The target was a sigma factor-like helix-turn-helix DNA-binding protein from Micromonospora violae.

Target sequence: MDQNLRVLRPDDTTELHVALLQALATLPVRDQAIVVLRHWEDQSVEAVASTLDISVSVVKMQNARALTKLRTLLGQDFVRI

Starting binder sequence: ENPLRRKGLKEAAERILERMAEVSPELAEEARNLFEEIEEEGEIESESLIKVMISLFYMSFLFQ

Computed backbone of the complex, before any changes:
Amino acid sequence: MDQNLRVLRPDDTTELHVALLQALATLPVRDQAIVVLRHWEDQSVEAVASTLDISVSVVKMQNARALTKLRTLLGQDFVRI
Amino acid sequence: ENPLRRKGLKEAAERILERMAEVSPELAEEARNLFEEIEEEGEIESESLIKVMISLFYMSFLFQ
Repeated sequence: MDQNLRVLRPDDTTELHVALLQALATLPVRDQAIVVLRHWEDQSVEAVASTLDISVSVVKMQNARALTKLRTLLGQDFVRI
Repeated sequence: ENPLRRKGLKEAAERILERMAEVSPELAEEARNLFEEIEEEGEIESESLIKVMISLFYMSFLFQ
């Protein structure tokens, strides 16, 4: 019986999106903002630094650390998506 | 409070709202109304505006 609410969303894609958002929500708020701006809003490191009023070096460092944390939480499957 | 930071965060939120409207105009209208209510205070700290931007992203991402 396939009458569940996920009919309106791709089944596997929706579950992966939820898992990603749950992992993202475990990060400090600034790290969340950096990852969103860099990887979904496609902002350059310089643009993110200007948007958040932090240095480019901080953006680079925190972005790398945030991605490492996400890979730890999600495993290799994060990279394929 | 740094006005450039607030401006940049508002611009990012606007871009997220525009993408949301491409998928669901009704959801984007509700999200915009909420965003504008928050923005009209002018008293919102940048950290709170960051949280608003992230919330808008979550709404947009989940309803794609």

All structures and binding effects described here were computed, and only experiments could confirm them.

The first trial applied Asn2→Glu/Lys51→Asn/Phe61→Trp to the starting binder, which served as the reference until bettered. Asn2 had hydrogen-bonded to target Asp53, Lys51 had touched target Val29, and Phe61 had nestled among target His17, Leu20, Leu21 and Trp40. The combination was predicted to impair binding. The variant could not be placed reliably on the target, and no single swap could be blamed.

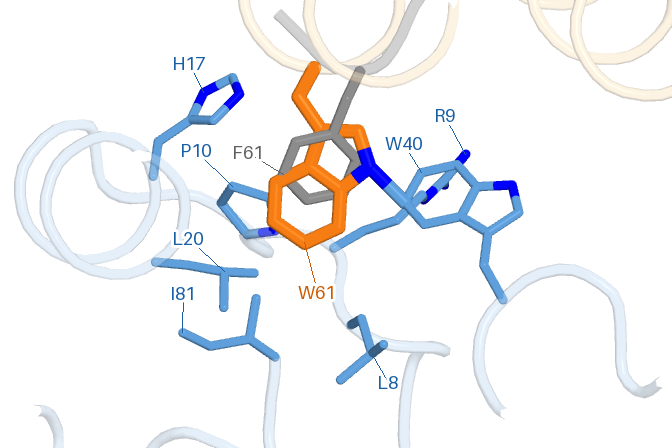
Phe61→Trp is shown near target His17, Leu20 and Trp40, with the old side chain gray, the new one orange and target residues blue. Throughout, dashed lines are the polar contacts of just the one model drawn; the text goes by what most predictions agree on, which may be fewer bonds.

Phe61→Asp changed only the helix 3 ring lying in that largely nonpolar patch. The calculation disfavored it. No dependable complex emerged, plausibly because a short, charged side chain was costly to bury there.

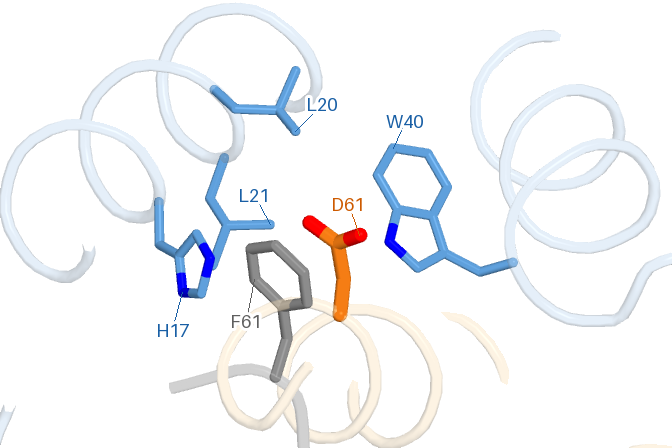
Phe61→Asp is overlaid on the reference pose beside target His17, Leu20, Leu21 and Trp40.

Met53→Asn, also in helix 3, replaced a side chain resting against target Ala33 and Leu37. This swap was expected to hurt. The binding geometry became uncertain, and the shorter, polar asparagine probably covered those aliphatic residues poorly.

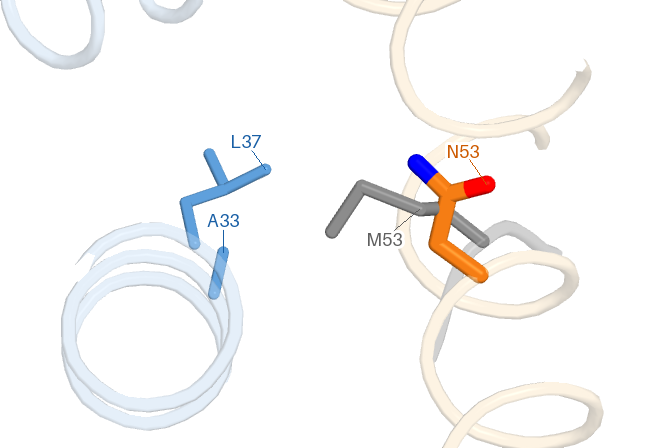
Met53→Asn is overlaid on the reference pose beside target Ala33 and Leu37.

In Leu4→Glu/Lys51→Gln, the leucine had made no lasting target contact, while the lysine had leaned on target Val29. The pair was predicted to improve binding and became the reference. Glu4 stayed free and Gln51 only grazed Val29. The backbone of binder Phe61 gained a hydrogen bond to target His17, while binder Asn2 and Arg5 stopped packing against target Asp53. A small repositioning may have helped, but neither swap could be credited alone.

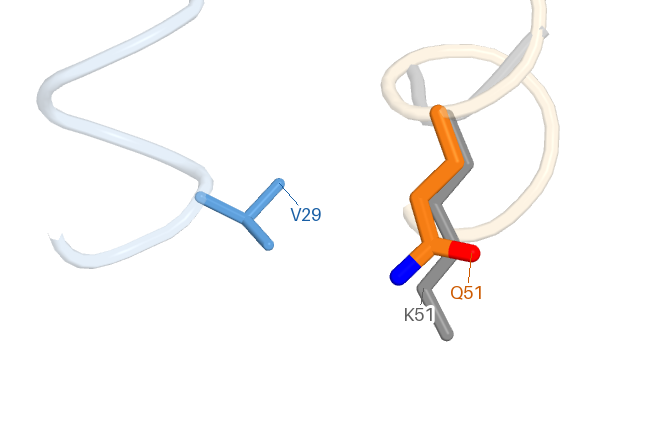
Lys51→Gln is shown with target Val29.

Phe61→Ile again replaced the ring that met target His17, Leu20, Leu21 and Trp40. The result was a better predicted binder and was carried forward. Ile61 kept the backbone hydrogen bond and the packing, except against Leu20, while binder Ile16 lost contact with target Glu41. These losses did not explain the gain, though a compact hydrophobic side chain may have fitted more easily.

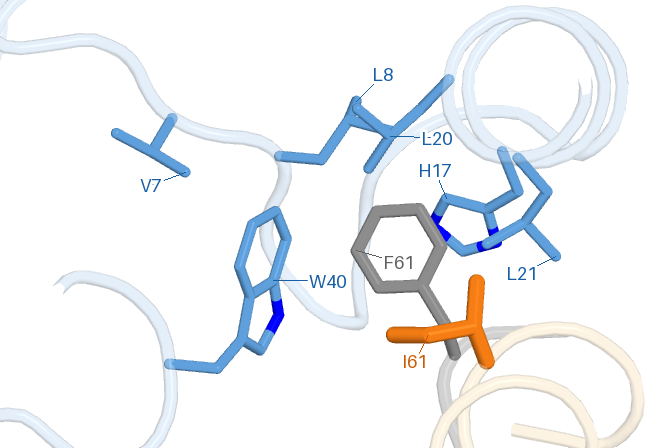
Phe61→Ile appears among target His17, Leu20, Leu21 and Trp40.

Gly8→Asn/Phe57→Met altered a helix 1 glycine that skimmed target Thr51 and a helix 3 ring set against target Leu24, Val36 and Trp40. It was predicted to be severely damaging. No reliable arrangement was found. Loss of the aromatic packing was a plausible cause, although the swaps were not separated.

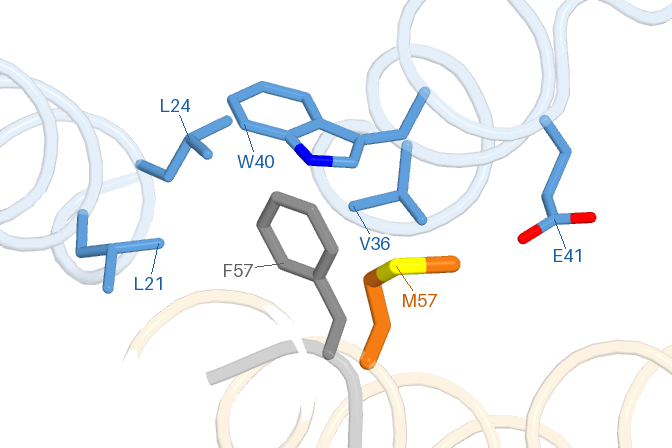
Phe57→Met is shown near target Leu24, Val36 and Trp40.

Gln64→His changed the binder's C-terminal residue, which had lightly brushed target Pro10 and His17. The swap was disfavored by the calculation. His64 packed more fully against His17, so the contacts offered no clear reason for the decline.

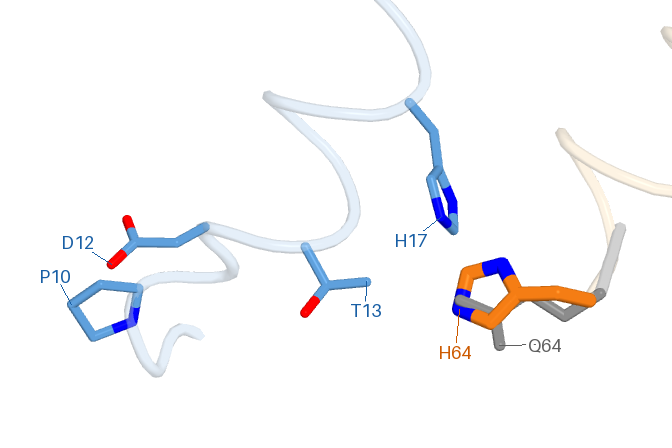
Gln64→His appears with target Pro10, Asp12, Thr13 and His17.

In Leu9→Ile/Ile54→Met/Leu62→Arg, Leu9 had touched target Thr51, Ile54 target Gln32 and Ala33, and Leu62 target Leu21. This variant was a poorer predicted binder. Met54 additionally reached target Val36, but Ile9 scarcely met Thr51 and Arg62 had no stable partner. Binder Phe57 also lost target Leu24, and binder Ile61 its backbone hydrogen bond. Together the losses probably outweighed the added packing.

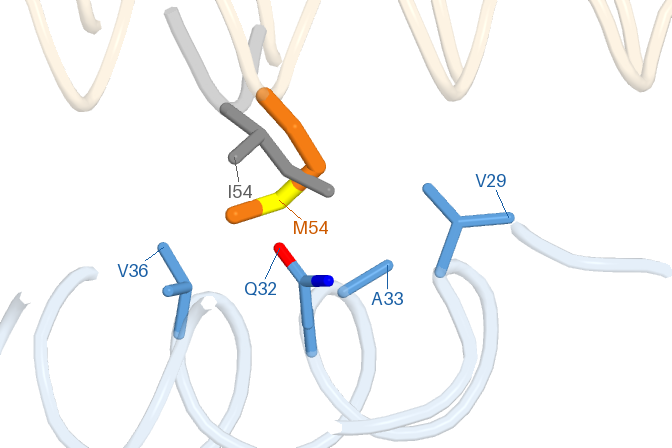
Ile54→Met is shown with target Val29, Gln32, Ala33 and Val36.

Arg19→Phe replaced a helix 1 residue that formed a salt bridge with target Glu41. It was predicted to impair binding greatly. The new ring lay against target Trp40, but this nonpolar contact apparently could not substitute for the charge pair.

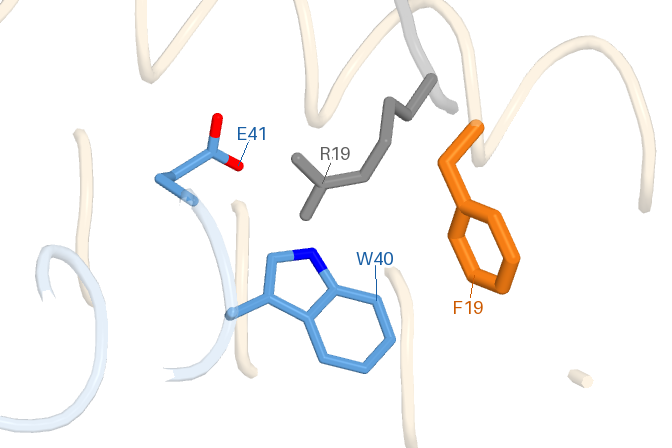
Arg19→Phe appears beside target Trp40 and Glu41.

Arg19→Lys/Ile50→Ala changed the same arginine and a helix 3 residue touching target Val29 and Leu52. The calculation disfavored the pair. Lys19 kept the salt bridge and hydrogen-bonded to the backbone of target Trp40, whereas Ala50 lost its contacts and binder Gln51 left Val29. Although binder Met53 and Phe57 gained packing, the missing isoleucine bulk was a likely, if unproven, cause.

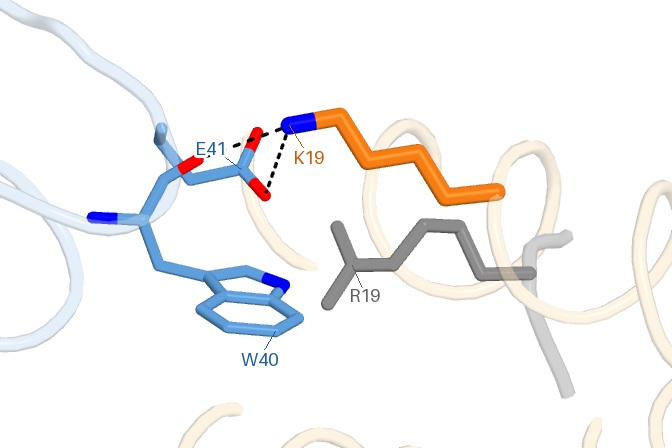
Arg19→Lys is shown beside target Trp40 and Glu41.

In Gly8→Gln/Glu22→Lys/Tyr58→Lys, Gly8 had grazed target Thr51, Glu22 had lacked a steady partner, and Tyr58 had touched target Leu21 while hydrogen-bonding to target Gln32. The set was predicted to be advantageous and became the reference. Gln8 now packed against Thr51, and Lys22 remained free. Lys58 preserved the tyrosine's contacts, as its long aliphatic stem and polar tip allowed. The added packing may have helped, but no swap was isolated.

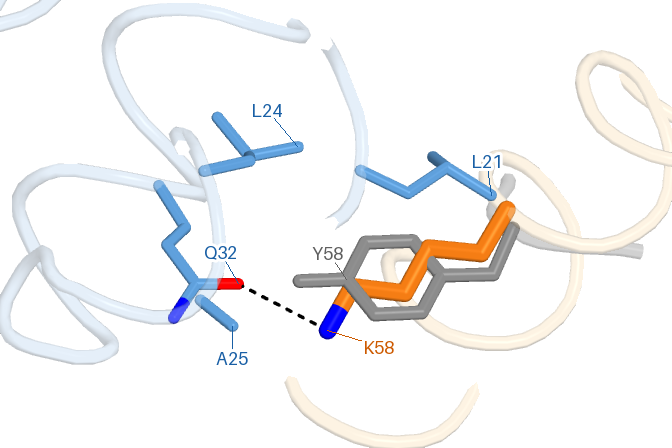
Tyr58→Lys appears with target Leu21, Leu24, Ala25 and Gln32.

Arg15→Thr/Leu62→Trp exchanged another salt-bridge partner of target Glu41 and the leucine lying on target Leu21. These swaps were expected to hurt badly. The binder's placement became unreliable, perhaps through lost charge pairing, crowding by tryptophan, or both.

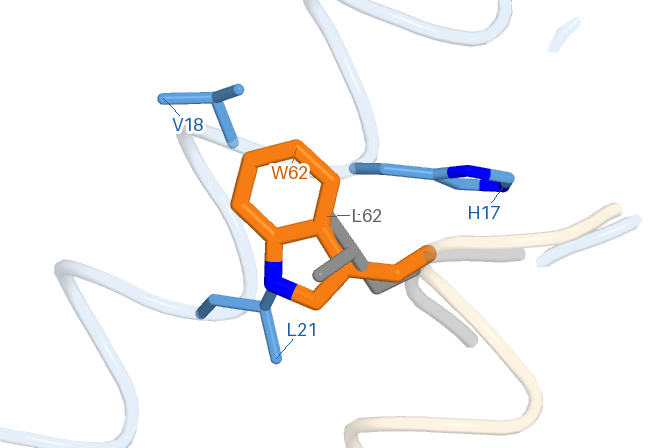
Leu62→Trp is shown near target His17, Val18 and Leu21.

Of the residues changed in Ala13→Ile/Ile54→Leu/Met59→Ile, only Ile54 had consistently met the target, at Gln32 and Ala33. The calculation favored the combination, and it was carried forward. Leu54 kept Gln32 and traded Ala33 for target Val36, while Ile13 and Ile59 stayed off the interface. Leucine's shape may have suited the site, or the other swaps may have steadied the binder's fold.

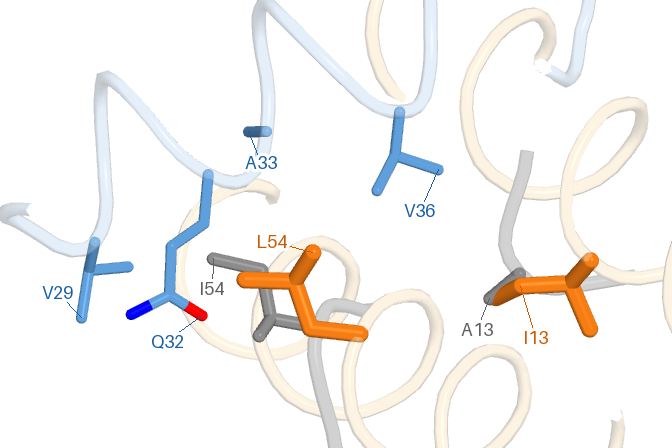
Ile54→Leu and Ala13→Ile are shown with target Val29, Gln32, Ala33 and Val36.

Arg5→Glu/Ala12→Gly/Arg15→Lys fell within helix 1. Arg5 had hydrogen-bonded to the backbone of target Thr51 and packed against it and target Asp53. Ala12 had brushed target Leu37 and Glu41, and Arg15 had paired with that glutamate. The variant was a far poorer predicted binder, with no trustworthy bound structure. Repulsion from Asp53, a helix loosened by glycine and lysine's shorter reach could each have contributed.

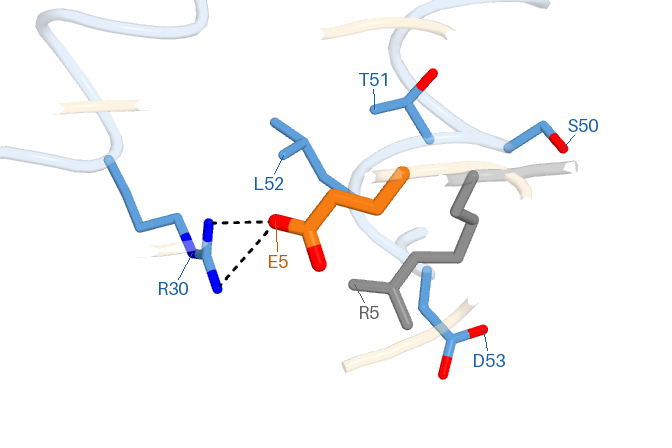
Arg5→Glu appears near target Thr51, Leu52 and Asp53.

Arg15→Tyr changed that partner of target Glu41 on its own. The swap was predicted to be highly damaging. Tyr15 made only glancing contact with the glutamate, suggesting that a neutral ring could not replace the salt bridge.

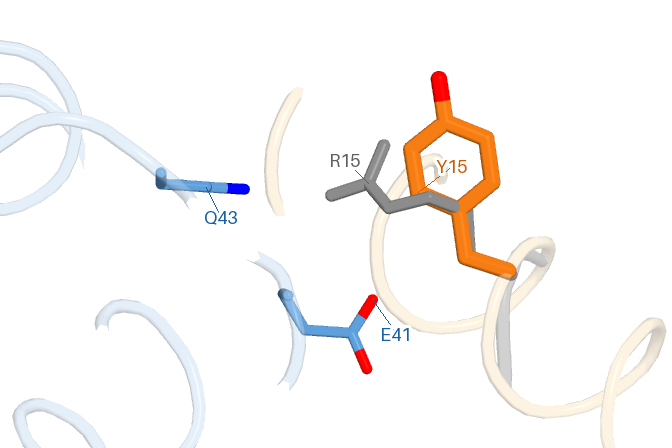
Arg15→Tyr is shown with target Glu41 and Gln43.

In Ala12→Lys/Arg19→His/Ile61→Gln, Ala12 had skimmed target Leu37 and Glu41, Arg19 had paired with Glu41, and Ile61 had engaged target His17 and Leu21. The calculation strongly disfavored the set. Lys12 packed against target Leu37 and Gln43, and binder Gln64 against His17, but His19 had no lasting contact and Gln61 retained only Leu21. The broken salt bridge and reduced hydrophobic packing probably dominated.

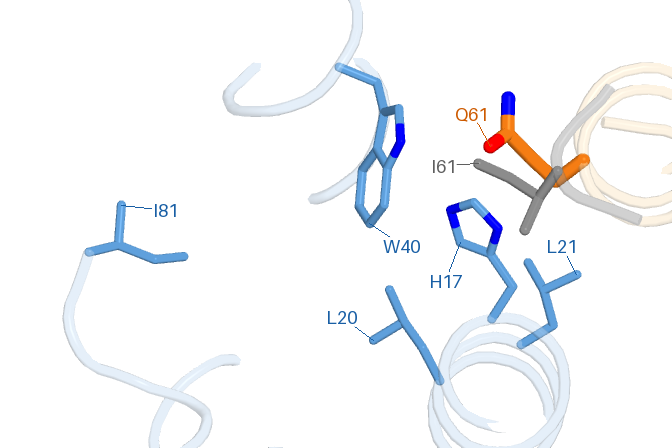
Ile61→Gln appears among target His17, Leu20, Leu21 and Trp40.

Pro3→Glu/Phe35→Tyr/Glu37→Arg involved residues of helices 1 and 2 without persistent target contacts. The swaps were predicted to be tolerated, with little change, and the reference was retained. The new side chains also stayed clear of the target, which likely explained the neutral result.

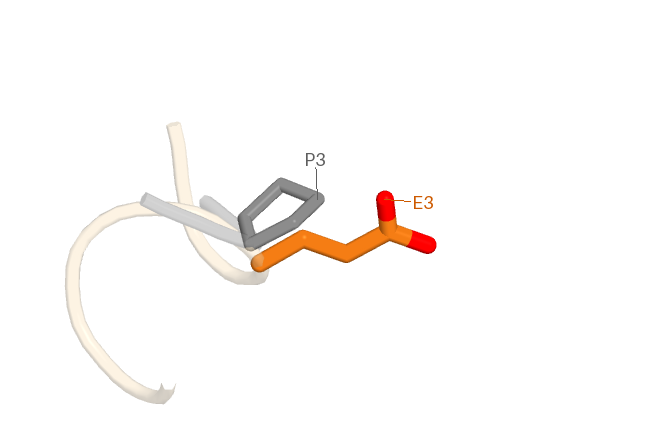
Pro3→Glu is shown with no target residue close enough to draw.

Met20→Leu/Ser46→Glu changed residues of helices 1 and 3 that likewise lacked steady target partners. The pair was predicted to impair binding. Neither new residue engaged the target, although binder Gln8 gained a hydrogen bond to the backbone of target Thr51 and binder Ile16 met target Glu41. The contacts did not account for the outcome.

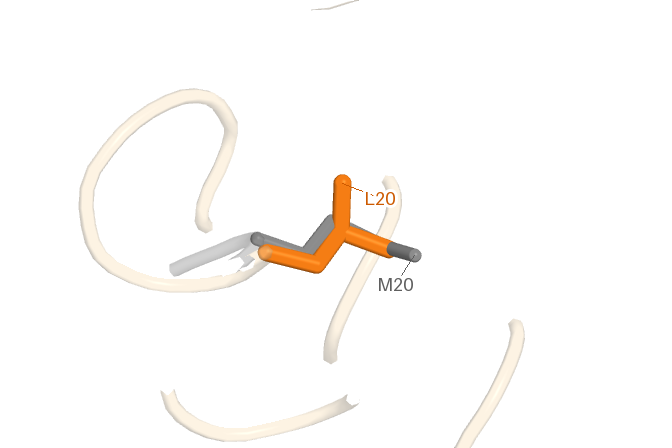
Met20→Leu appears without any target residue in drawing range.

The best design, a far better predicted binder than the start and one with a confidently modelled interface, carried Leu4→Glu/Gly8→Gln/Ala13→Ile/Glu22→Lys/Lys51→Gln/Ile54→Leu/Tyr58→Lys/Met59→Ile/Phe61→Ile.

Final binder sequence: ENPERRKQLKEAIERILERMAKVSPELAEEARNLFEEIEEEGEIESESLIQVMLSLFKISILFQ

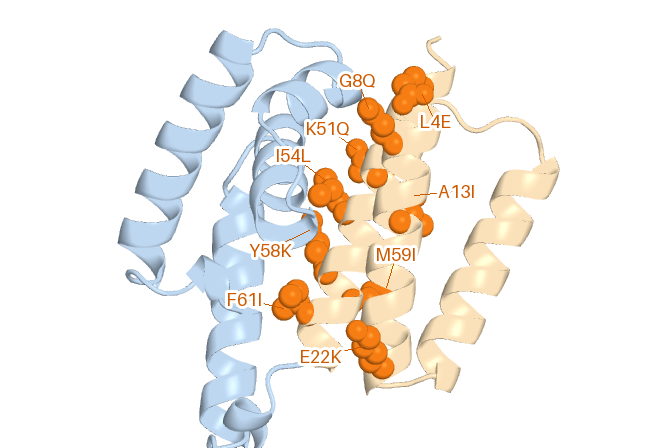
The final complex is shown with the target pale blue, the binder pale orange and side chains that differ from the start as orange spheres.

The predictions favored a largely hydrophobic face on binder helix 3, with Ile50 against target Leu52, Met53 against target Ala33 and Leu37, Leu54 against target Gln32 and Val36, and Phe57 against target Leu24, Val36 and Trp40. Binder Lys58, Ile61 and Leu62 gathered around target Leu21. Position 58 accommodated side chains able both to pack and to hydrogen-bond with target Gln32, while position 61 preferred isoleucine to phenylalanine.

On binder helix 1, the predictions favored Arg15 and Arg19 paired with target Glu41, and Arg5, Gln8 and Leu9 around target Thr51. The clearest things to avoid were aromatic replacements for the salt-bridging arginines and short polar or acidic side chains at binder positions 53 and 61. Combined swaps also cautioned, less directly, against shrinking Ile50 or replacing Phe57 or Leu62.